User: The target is a nitroreductase family deazaflavin-dependent oxidoreductase from an Actinomycetes bacterium.

Target sequence: MVDRRKNARFQKRFNRFFVWLFKMRKGRLSFRGAPSLVLHTVGRRSGEPRLTPLLYLEVGDGRLSVVASNGGDDRTPAWTHNLLARPEVEVDVAGEHRAYRAALATAAERADLWPRAVAMYKSFSDYQAKTDREIPMVVLTPR

Starting binder: QDVSKKIFKEFLSVLYEVFPEQVKEVLKESSKSDSYDEILIRVGEAIWSYAIENQASLYNLLFESEDDQ

A model of the two together, with the target as the first chain:
């Protein structure tokens, strides 16, 4: 009982900081000077909202792509499973909150996008070397 | 304007409890001439970079507040 109330006050202060930070940065948080996005999914098991900061590629026609690397783990990350179960997702990108529909990149799309992802962040190549699974990519299409 | 000293300490205390290494690293590199806003922005960006590099989610703490529902 007491721990739950103490946790609620802690969470309120923690969230107040990120509200302040987003305001100061106009919703544009960086990764080593490069812009990133926040993917909003719904937890497949919990039903709870999930916020995941990710690198992204601009694919054309307003589409974006993200990499489900999980650091080279053999398992696909939870956020990927979430969006497969509920592909209507939302994204904070370039200071805007927008609706997208998520889908796994087709083999042809991935063949084009993967070299671009590695050029953006070379560690993706290292992650692929750690696993026998082909690390998937996700395409986000405006809706 | 810059956040007050009280607000600065409150923010750092909360952030240190969850991300002690990121807070410590930023404070180690900061000078006394840096403003409270500058230090807090650097901490926030360090935490963001950590989340991206590790595919880590902030969601356990962010989603449990009324502001995230």
């Amino acid at each position: 009982m007491v721990d739950r109330r103490k946790n609620a006050r802690f969470q309120k202060r923690f969230n107040r900081f990120f509200v302040w930070l987003f305001k100061m940065r106009k919703g544009r948080l960086s990764f080593r000077g490069a812009p990133s996005l926040v993917l909003h999914t719904v937890g497949r098991r919990s039903g709870e909202p999930r916020l995941t900061p990710l690198l992204y590629l601009e694919v054309g026609d307003g589409r974006l792509s993200v990499v489900a690397s999980n650091g080279g783990d053999d398992r696909t990350p939870a956020w990927t499973h979430n969006l497969l179960a509920r592909p209507e997702v939302e994204v904070d990108v370039a200071g805007e909150h927008r609706a997208y529909r998520a889908a796994l990149a087709t083999a042809a799309e991935r063949a084009d996008l993967w070299p671009r992802a590695v050029a953006m962040y070379k560690s993706f190549s290292d992650y692929q070397a750690k696993t026998d699974r082909e690390i998937p990519m996700v395409v986000l299409t405006p809706r | 304007q810059d956040v007050s000293k009280k607000i600065f300490k409150e923010f750092l205390s909360v952030l240190y409890e969850v991300f002690p290494e990121q807070v410590k690293e930023v404070l180690k590199e900061s000078s006394k001439s840096d403003s409270y806003d500058e230090i807090l922005i650097r901490v926030g960006e360090a935490i963001w970079s950590y989340a991206i590099e590790n595919q880590a989610s902030l969601y356990n703490l962010l989603f449990e507040s009324e502001d995230d529902q």

Reply: Every structure and outcome here comes from computation, and none has been measured in an assay.

User: The first variant carries Phe11→His, Leu15→Lys and Leu40→Asn in the binder. All three original residues touch target Phe17, with Phe11 also reaching Arg16 and Trp20, Leu15 reaching Phe14, and Leu40 reaching Trp20. What happens?

Reply: The combination is predicted to be severely damaging, and no reliable complex emerges. Putting three polar side chains against an aromatic surface probably removes essential hydrophobic packing. The starting binder remains the working design.

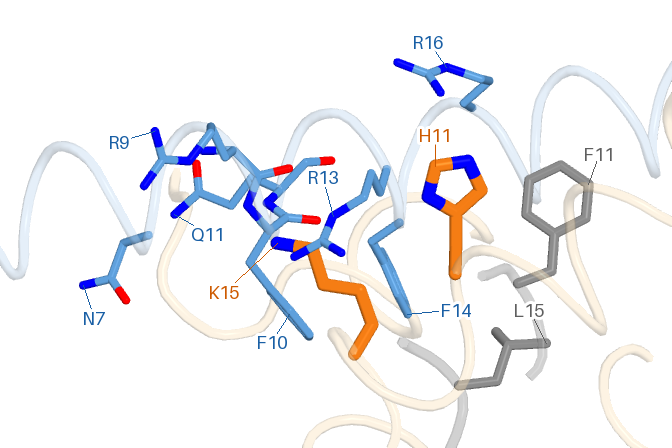
Phe11→His and Leu15→Lys overlaid on the earlier pose near target Phe14 and Arg16, with old side chains gray, new ones orange and target residues blue. In every panel, a dashed line is a polar contact in that particular model; only those that persist from model to model count as bonds in the text.

User: What about Trp48→Ile, Glu64→Ser and Gln69→Lys? Trp48 contacts target Phe22, Leu29, Val38 and Pro53 and hydrogen-bonds to Ser36. The other two have no stable partners.

Reply: These are predicted to be tolerated, with no gain to keep. Ile48 lies against target Phe18, Leu29 and Pro53, and the Lys69 backbone bonds to target Arg44. A smaller hydrophobic residue apparently suffices at 48 here.

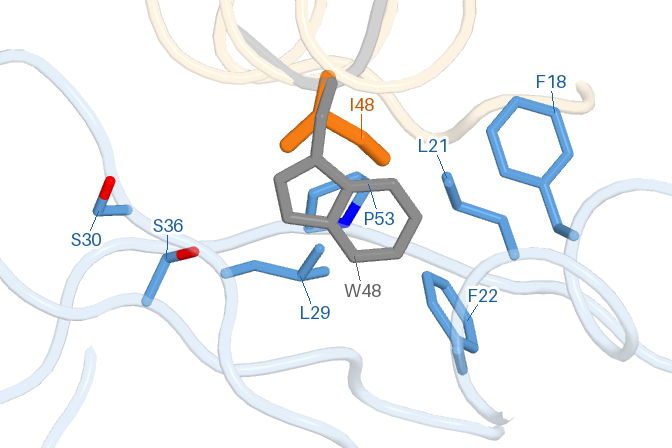
Trp48→Ile among target Phe18, Leu29 and Pro53.

User: Suppose we take Trp48→Asp, Glu53→Phe and Phe63→Trp. Besides Trp48's contacts, this involves Glu53's packing on target Phe31, its salt bridge to Arg32, and Phe63's glancing contact with target Leu51.

Reply: The prediction is that this is damaging. The binder shifts, Asp48 only grazes target Ser30 and Phe31, and Trp63 meets target Asn70 and Pro77. Phe53 still touches target Phe31 but cannot form the salt bridge. That loss, or a charge in a hydrophobic site, could be responsible.

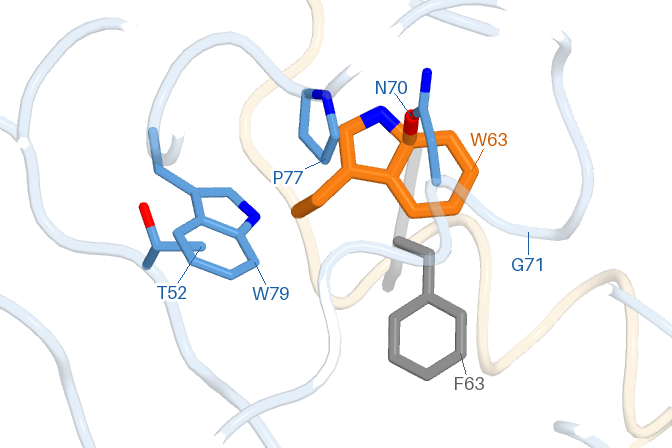
Phe63→Trp near target Asn70 and Pro77, with the old binder overlaid on the new pose.

User: And Glu17→Tyr, Ile41→Lys and Ala56→Tyr? On the target, Glu17 touches Phe10, Ile41 touches Trp20 and Met24, and Ala56 brushes Pro53.

Reply: This variant is predicted to be damaging. In a shifted pose, Tyr17 meets target Arg5, Lys41 target Leu21, and Tyr56 target Asn70 and Gly71. Binder Val3 and Phe11 both leave target Trp20, which may outweigh the new contacts.

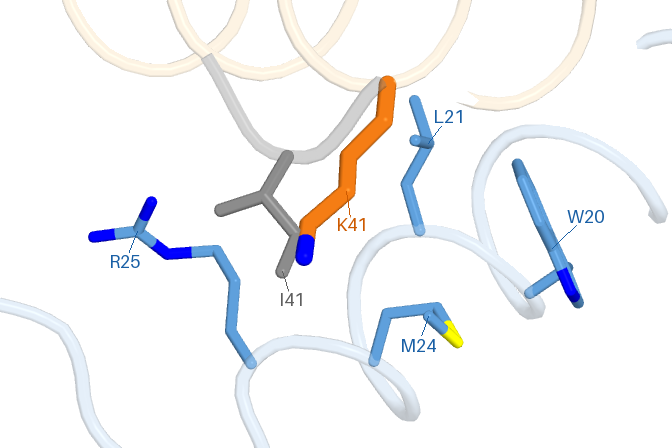
Ile41→Lys beside target Trp20, Leu21 and Met24.

User: How do Leu40→Phe and Leu62→Ile fare? Leu40 rests on target Phe17 and Trp20, and Leu62 on target Phe14.

Reply: Though conservative, the pair is predicted to be damaging. Both keep their partners and Ile62 adds target Phe10, but the binder moves and Phe11 loses target Arg16 and Trp20. Shape seems to matter as well as hydrophobicity.

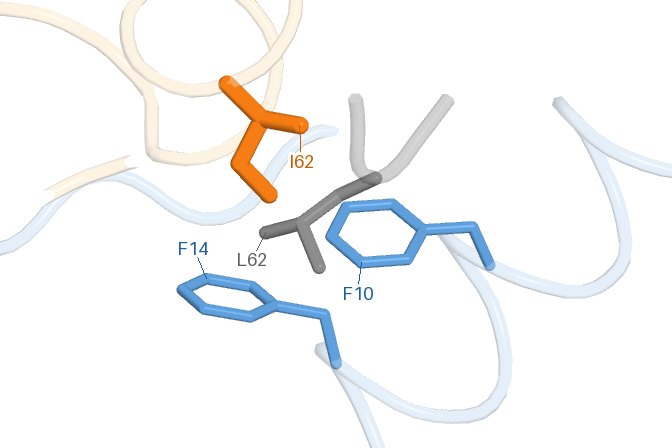
Leu62→Ile near target Phe10 and Phe14, with the old binder overlaid on the new pose.

User: Consider Val14→Trp, Glu45→Phe and Leu62→Thr. Val14 contacts target Phe10, Arg13 and Phe14, Glu45 forms a salt bridge with target Arg25, and Leu62 touches target Phe14.

Reply: Together they are predicted to be damaging. Trp14 keeps the same neighbours, but the pose changes, Phe45 only skims target Ser30, and Thr62 hardly reaches target Phe10. Crowding at 14, the missing salt bridge and thinner packing at 62 are all plausible causes.

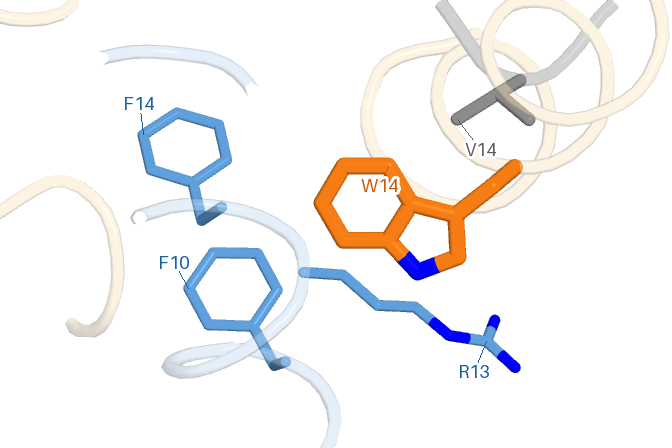
Val14→Trp against target Phe10, Arg13 and Phe14.

User: What of Val14→Ala, Phe19→Tyr and Asp37→Asn? Val14 has those same three partners, while Phe19 touches target Phe14 and Asp37 target Trp20.

Reply: All three together are predicted to be tolerated, leaving the working design unchanged. Ala14 retains only target Phe10, while Tyr19 and Asn37 keep their partners. Position 14 appears not to need bulk.

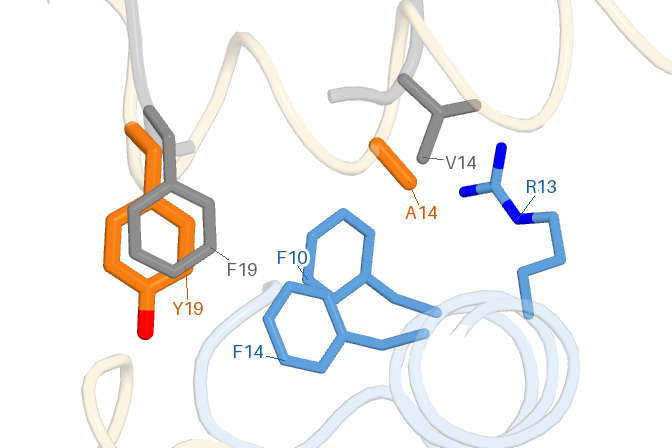
Val14→Ala and Phe19→Tyr near target Phe10, Arg13 and Phe14.

User: Another variant has Glu17→Ser, Leu40→Asp and Phe63→Trp. On the target, the originals touch Phe10, the Phe17 and Trp20 pair, and, faintly, Leu51, respectively.

Reply: It is predicted to be severely damaging, with no trustworthy pose. Both variants with a polar residue at 40 end this way, suggesting that target Phe17 and Trp20 need a nonpolar partner, although neither isolates that mutation.

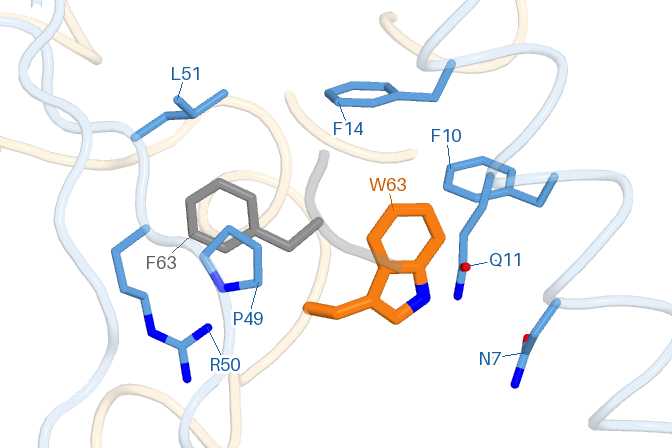
Phe63→Trp overlaid on the earlier pose near target Arg50 and Leu51.

User: Do Leu61→Ile and Asp68→Thr matter? Leu61 just brushes target Asn15, and Asp68 has no lasting contact.

Reply: They are predicted to be tolerated, making no real difference, and are not kept. Neither new residue holds a contact, so these positions probably contribute little in this pose.

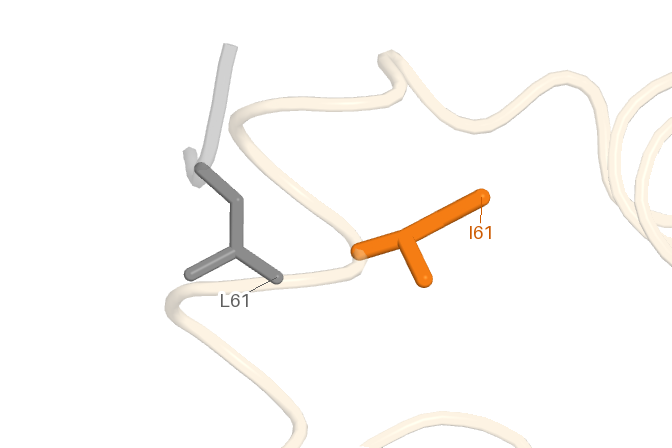
Leu61→Ile, with the old binder overlaid on the new pose and no target residue close enough to draw.

User: What about Phe19→Leu and Ser49→Thr, where the originals touch target Phe14 and Phe31, respectively?

Reply: Here the predicted effect is damaging. Thr49 stays on target Phe31, but Leu19 has no stable partner, and the shifted binder loses Phe11's contacts with target Arg16 and Trp20. Since tyrosine is accepted at 19, reaching target Phe14 may take an aromatic ring.

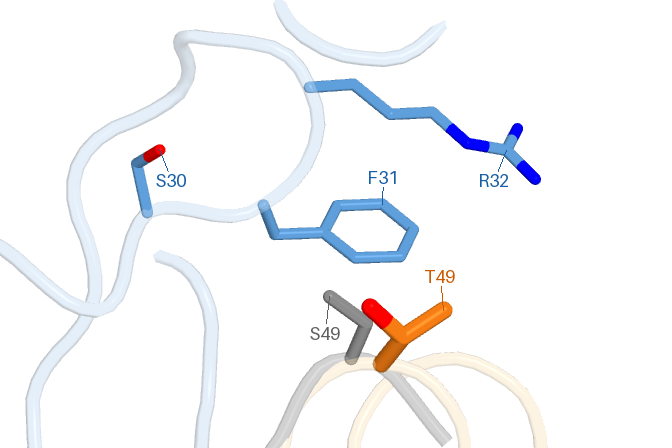
Ser49→Thr beside target Ser30, Phe31 and Arg32.

User: Take Trp48→Val, Ser49→Leu and Tyr59→Leu. Trp48 occupies the target site around Phe22, Leu29 and Pro53, Ser49 touches target Phe31, and Tyr59 target Arg50.

Reply: This set is predicted to be tolerated, so the working design stands. Val48 contacts target Phe18, Phe31 and Pro53, Leu49 keeps its partner, and Leu59 adds target Asn15. Again, a smaller nonpolar residue seems adequate at 48 in this background.

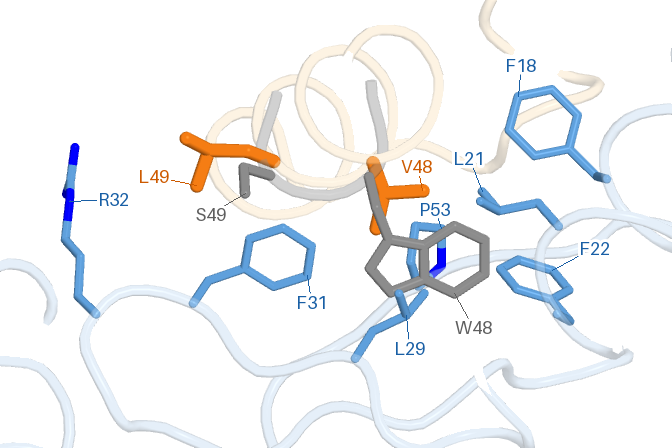
Trp48→Val and Ser49→Leu near target Phe18, Phe31 and Pro53.

User: And Phe11→Tyr, Tyr59→Phe and Phe63→Glu? On the target, Phe11 covers Arg16, Phe17 and Trp20, Tyr59 touches Arg50, and Phe63 grazes Leu51.

Reply: The pose moves, yet the variant is predicted to be tolerated. Tyr11 keeps only target Phe17, Glu63 has no steady partner, and Phe59 finds target Phe14, Asn15 and Leu51, perhaps offsetting the losses. Nothing is carried forward.

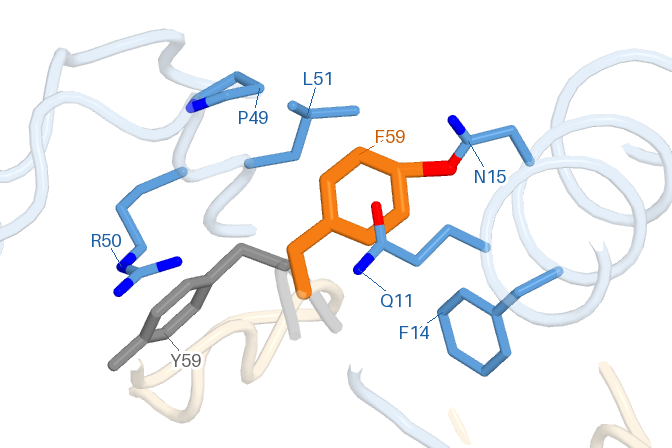
Tyr59→Phe near target Phe14, Asn15 and Leu51.

User: What happens with Val14→Ser, Asp37→Asn and Ile52→Tyr? On the target, Val14 touches Phe10, Arg13 and Phe14, Asp37 touches Trp20, and Ile52 touches Phe31, Pro53 and Leu55.

Reply: This is predicted to be strongly advantageous and becomes the working design. Tyr52 contacts target Phe31 and Leu55 and extends to Tyr121. Ser14 only grazes target Arg13 and Phe14, and Asn37 stays on target Trp20. The binder resettles, with its Glu17 forming a salt bridge to target Arg13. The longer ring at 52 may fill this aromatic site better while serine leaves room for the shift, but no mutation can be credited alone.

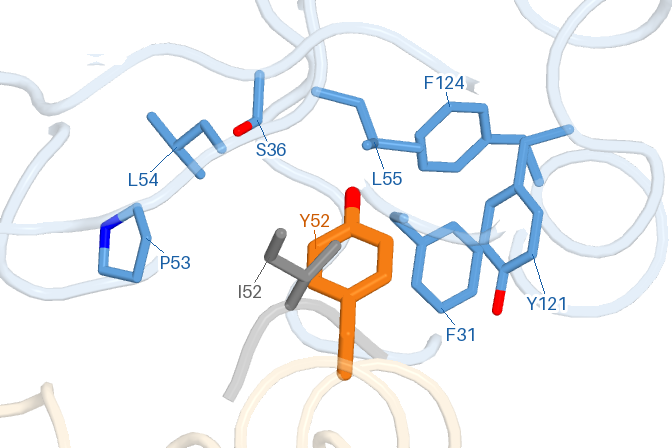
Ile52→Tyr among target Phe31, Leu55 and Tyr121.

User: From there, consider Glu45→Ala, Glu53→His and Asp68→Ile. They replace salt bridges to target Arg25, Arg32 and Arg50, respectively. Asp68 now also hydrogen-bonds to the target loop from Arg44 to Ser46.

Reply: The change is predicted to be severely damaging, and no dependable complex forms. Removing three acidic partners from an arginine-rich surface is the likely reason. Asp68 appears dispensable earlier, but it then has no stable contacts to lose.

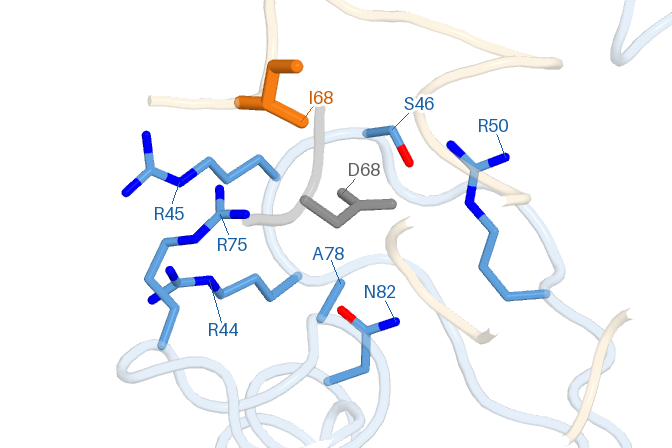
Asp68→Ile overlaid on the earlier pose near target Arg44, Ser46 and Arg50.

User: How about Val3→Met, Val18→Phe and Ile47→Leu? Val3 touches target Trp20, Val18 target Phe10 and Phe14, and Ile47 lightly meets target Phe18.

Reply: These are predicted to be severely damaging. Met3 keeps its partner, Leu47 has none, and the new Phe18 trades target Phe14 for Lys6. Binder Glu17 also loses its salt bridge. A ring may be too bulky at 18, though the contacts do not fully explain so large a drop.

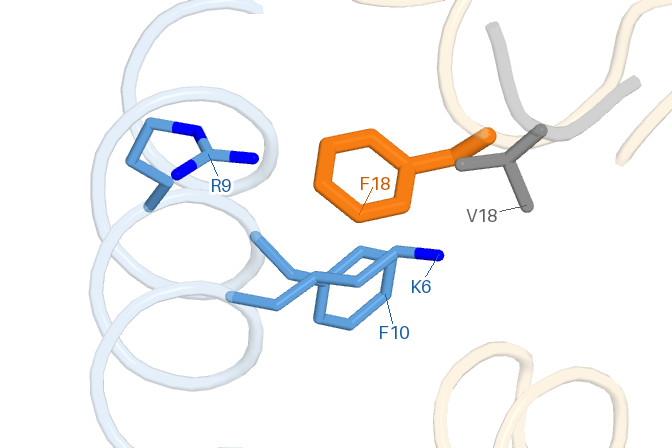
Val18→Phe near target Lys6 and Phe10, with the old binder overlaid on the new pose.

User: And Phe11→Trp with Val18→Thr? Phe11 lies against target Arg16, Phe17 and Trp20, and Val18 against target Phe10 and Phe14.

Reply: The pair is predicted to be advantageous, and both join the working design. Each keeps its partners, while binder Ser14 gains a hydrogen bond to target Arg13 and binder Glu10 loses a salt bridge to target Arg16. Tryptophan may cover the aromatic patch more fully while threonine preserves valine's shape, but their effects are not separated.

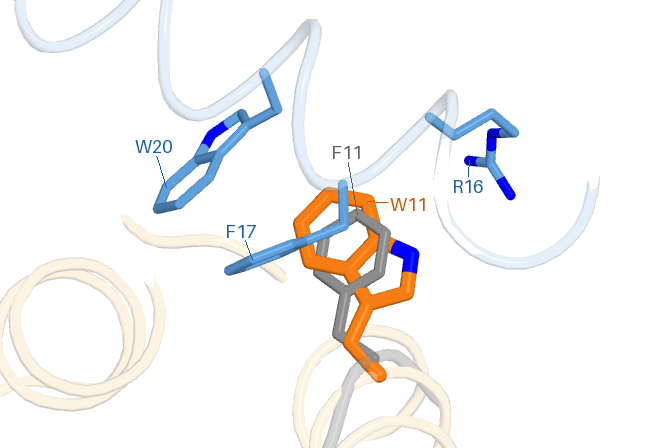
Phe11→Trp against target Arg16, Phe17 and Trp20.

User: What about Trp48→Met, Glu53→Ile and Gln55→Met? Trp48 now bonds to the target's Ser30 backbone and touches Phe31, Pro53 and Leu54. Glu53 pairs with target Arg32, and Gln55 hydrogen-bonds to target Ser69 and the Gly71 backbone.

Reply: Severely damaging is the prediction. Met48 contacts target Leu29 and Phe31, Ile53 merely rests against target Arg32, and Met55 has no stable partner. Losing the salt bridge and hydrogen bonds probably costs more than nonpolar packing returns.

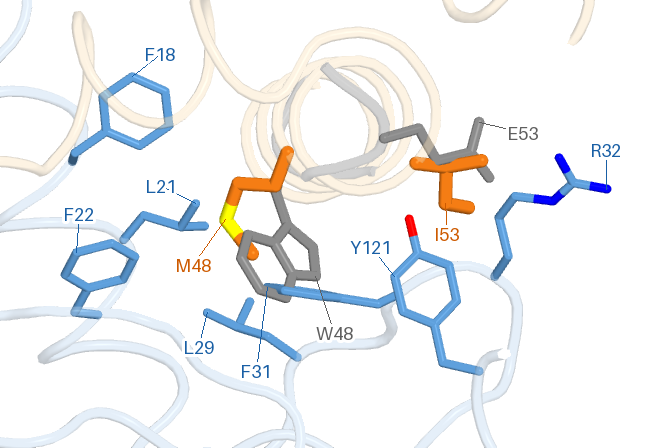
Trp48→Met and Glu53→Ile near target Leu29, Phe31 and Arg32.

User: Consider Ser14→Asp, Phe63→Tyr and Glu64→Gly. Ser14 bonds to target Arg13, and Phe63 now sits among target Phe18, Phe22 and Pro53. Glu64 touches target Pro77 and Ala78, with hydrogen bonds to Gln11 and Ala78.

Reply: This variant is predicted to be severely damaging. Asp14 forms a salt bridge with target Arg13, but binder Glu17 loses its own. In the shifted pose, Tyr63 only skims target Gln11 and Asn15, and Gly64 holds nothing. The added hydroxyl may suit the hydrophobic site poorly, and glycine may loosen the tail.

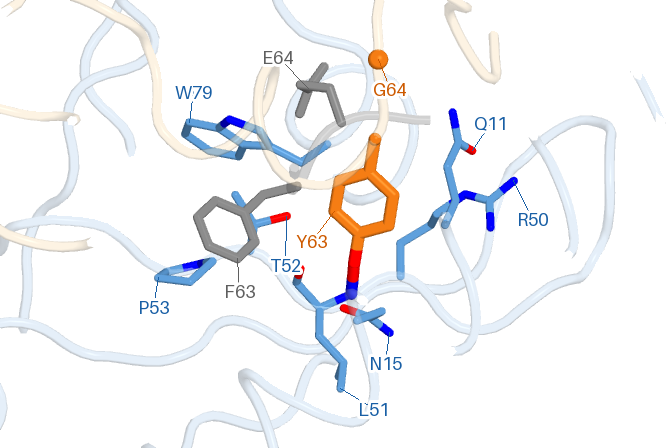
Phe63→Tyr and Glu64→Gly near target Gln11, Asn15 and Pro53.

User: Which design comes out best, and what does this target want?

Reply: The best carries Phe11→Trp, Val14→Ser, Val18→Thr, Asp37→Asn and Ile52→Tyr. It is predicted to be far better than the start, with a confidently modelled interface.

Final binder: QDVSKKIFKEWLSSLYETFPEQVKEVLKESSKSDSYNEILIRVGEAIWSYAYENQASLYNLLFESEDDQ

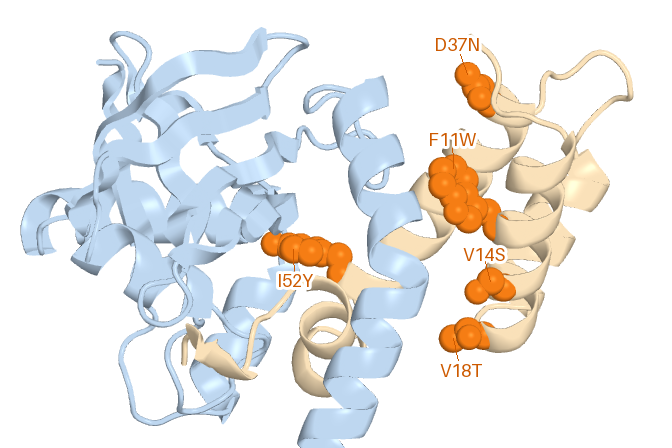
The final complex, with the target pale blue, the binder pale orange and side chains that differ from the start as orange spheres.

The predictions favor hydrophobic cover for the target's aromatic helix, from Phe10 to Phe22. The binder supplies it with a large aromatic at 11, leucines at 15, 40 and 62, and rings at 19 and 63, leaving small side chains at 14 and 18. Around target Phe31, they favor tyrosine at 52 and a hydrophobic residue at 48, where tryptophan also offers a hydrogen bond.

They also favor acidic binder residues at 17, 45, 53 and 68, facing target Arg13, Arg25, Arg32 and Arg50, with Gln55 and Glu64 providing hydrogen bonds. Because mutations come in groups, each preference is an inference. The changes the predictions argue against are polar residues at 40, bulk at 14 or 18, and nonpolar replacements for those salt bridges and hydrogen bonds.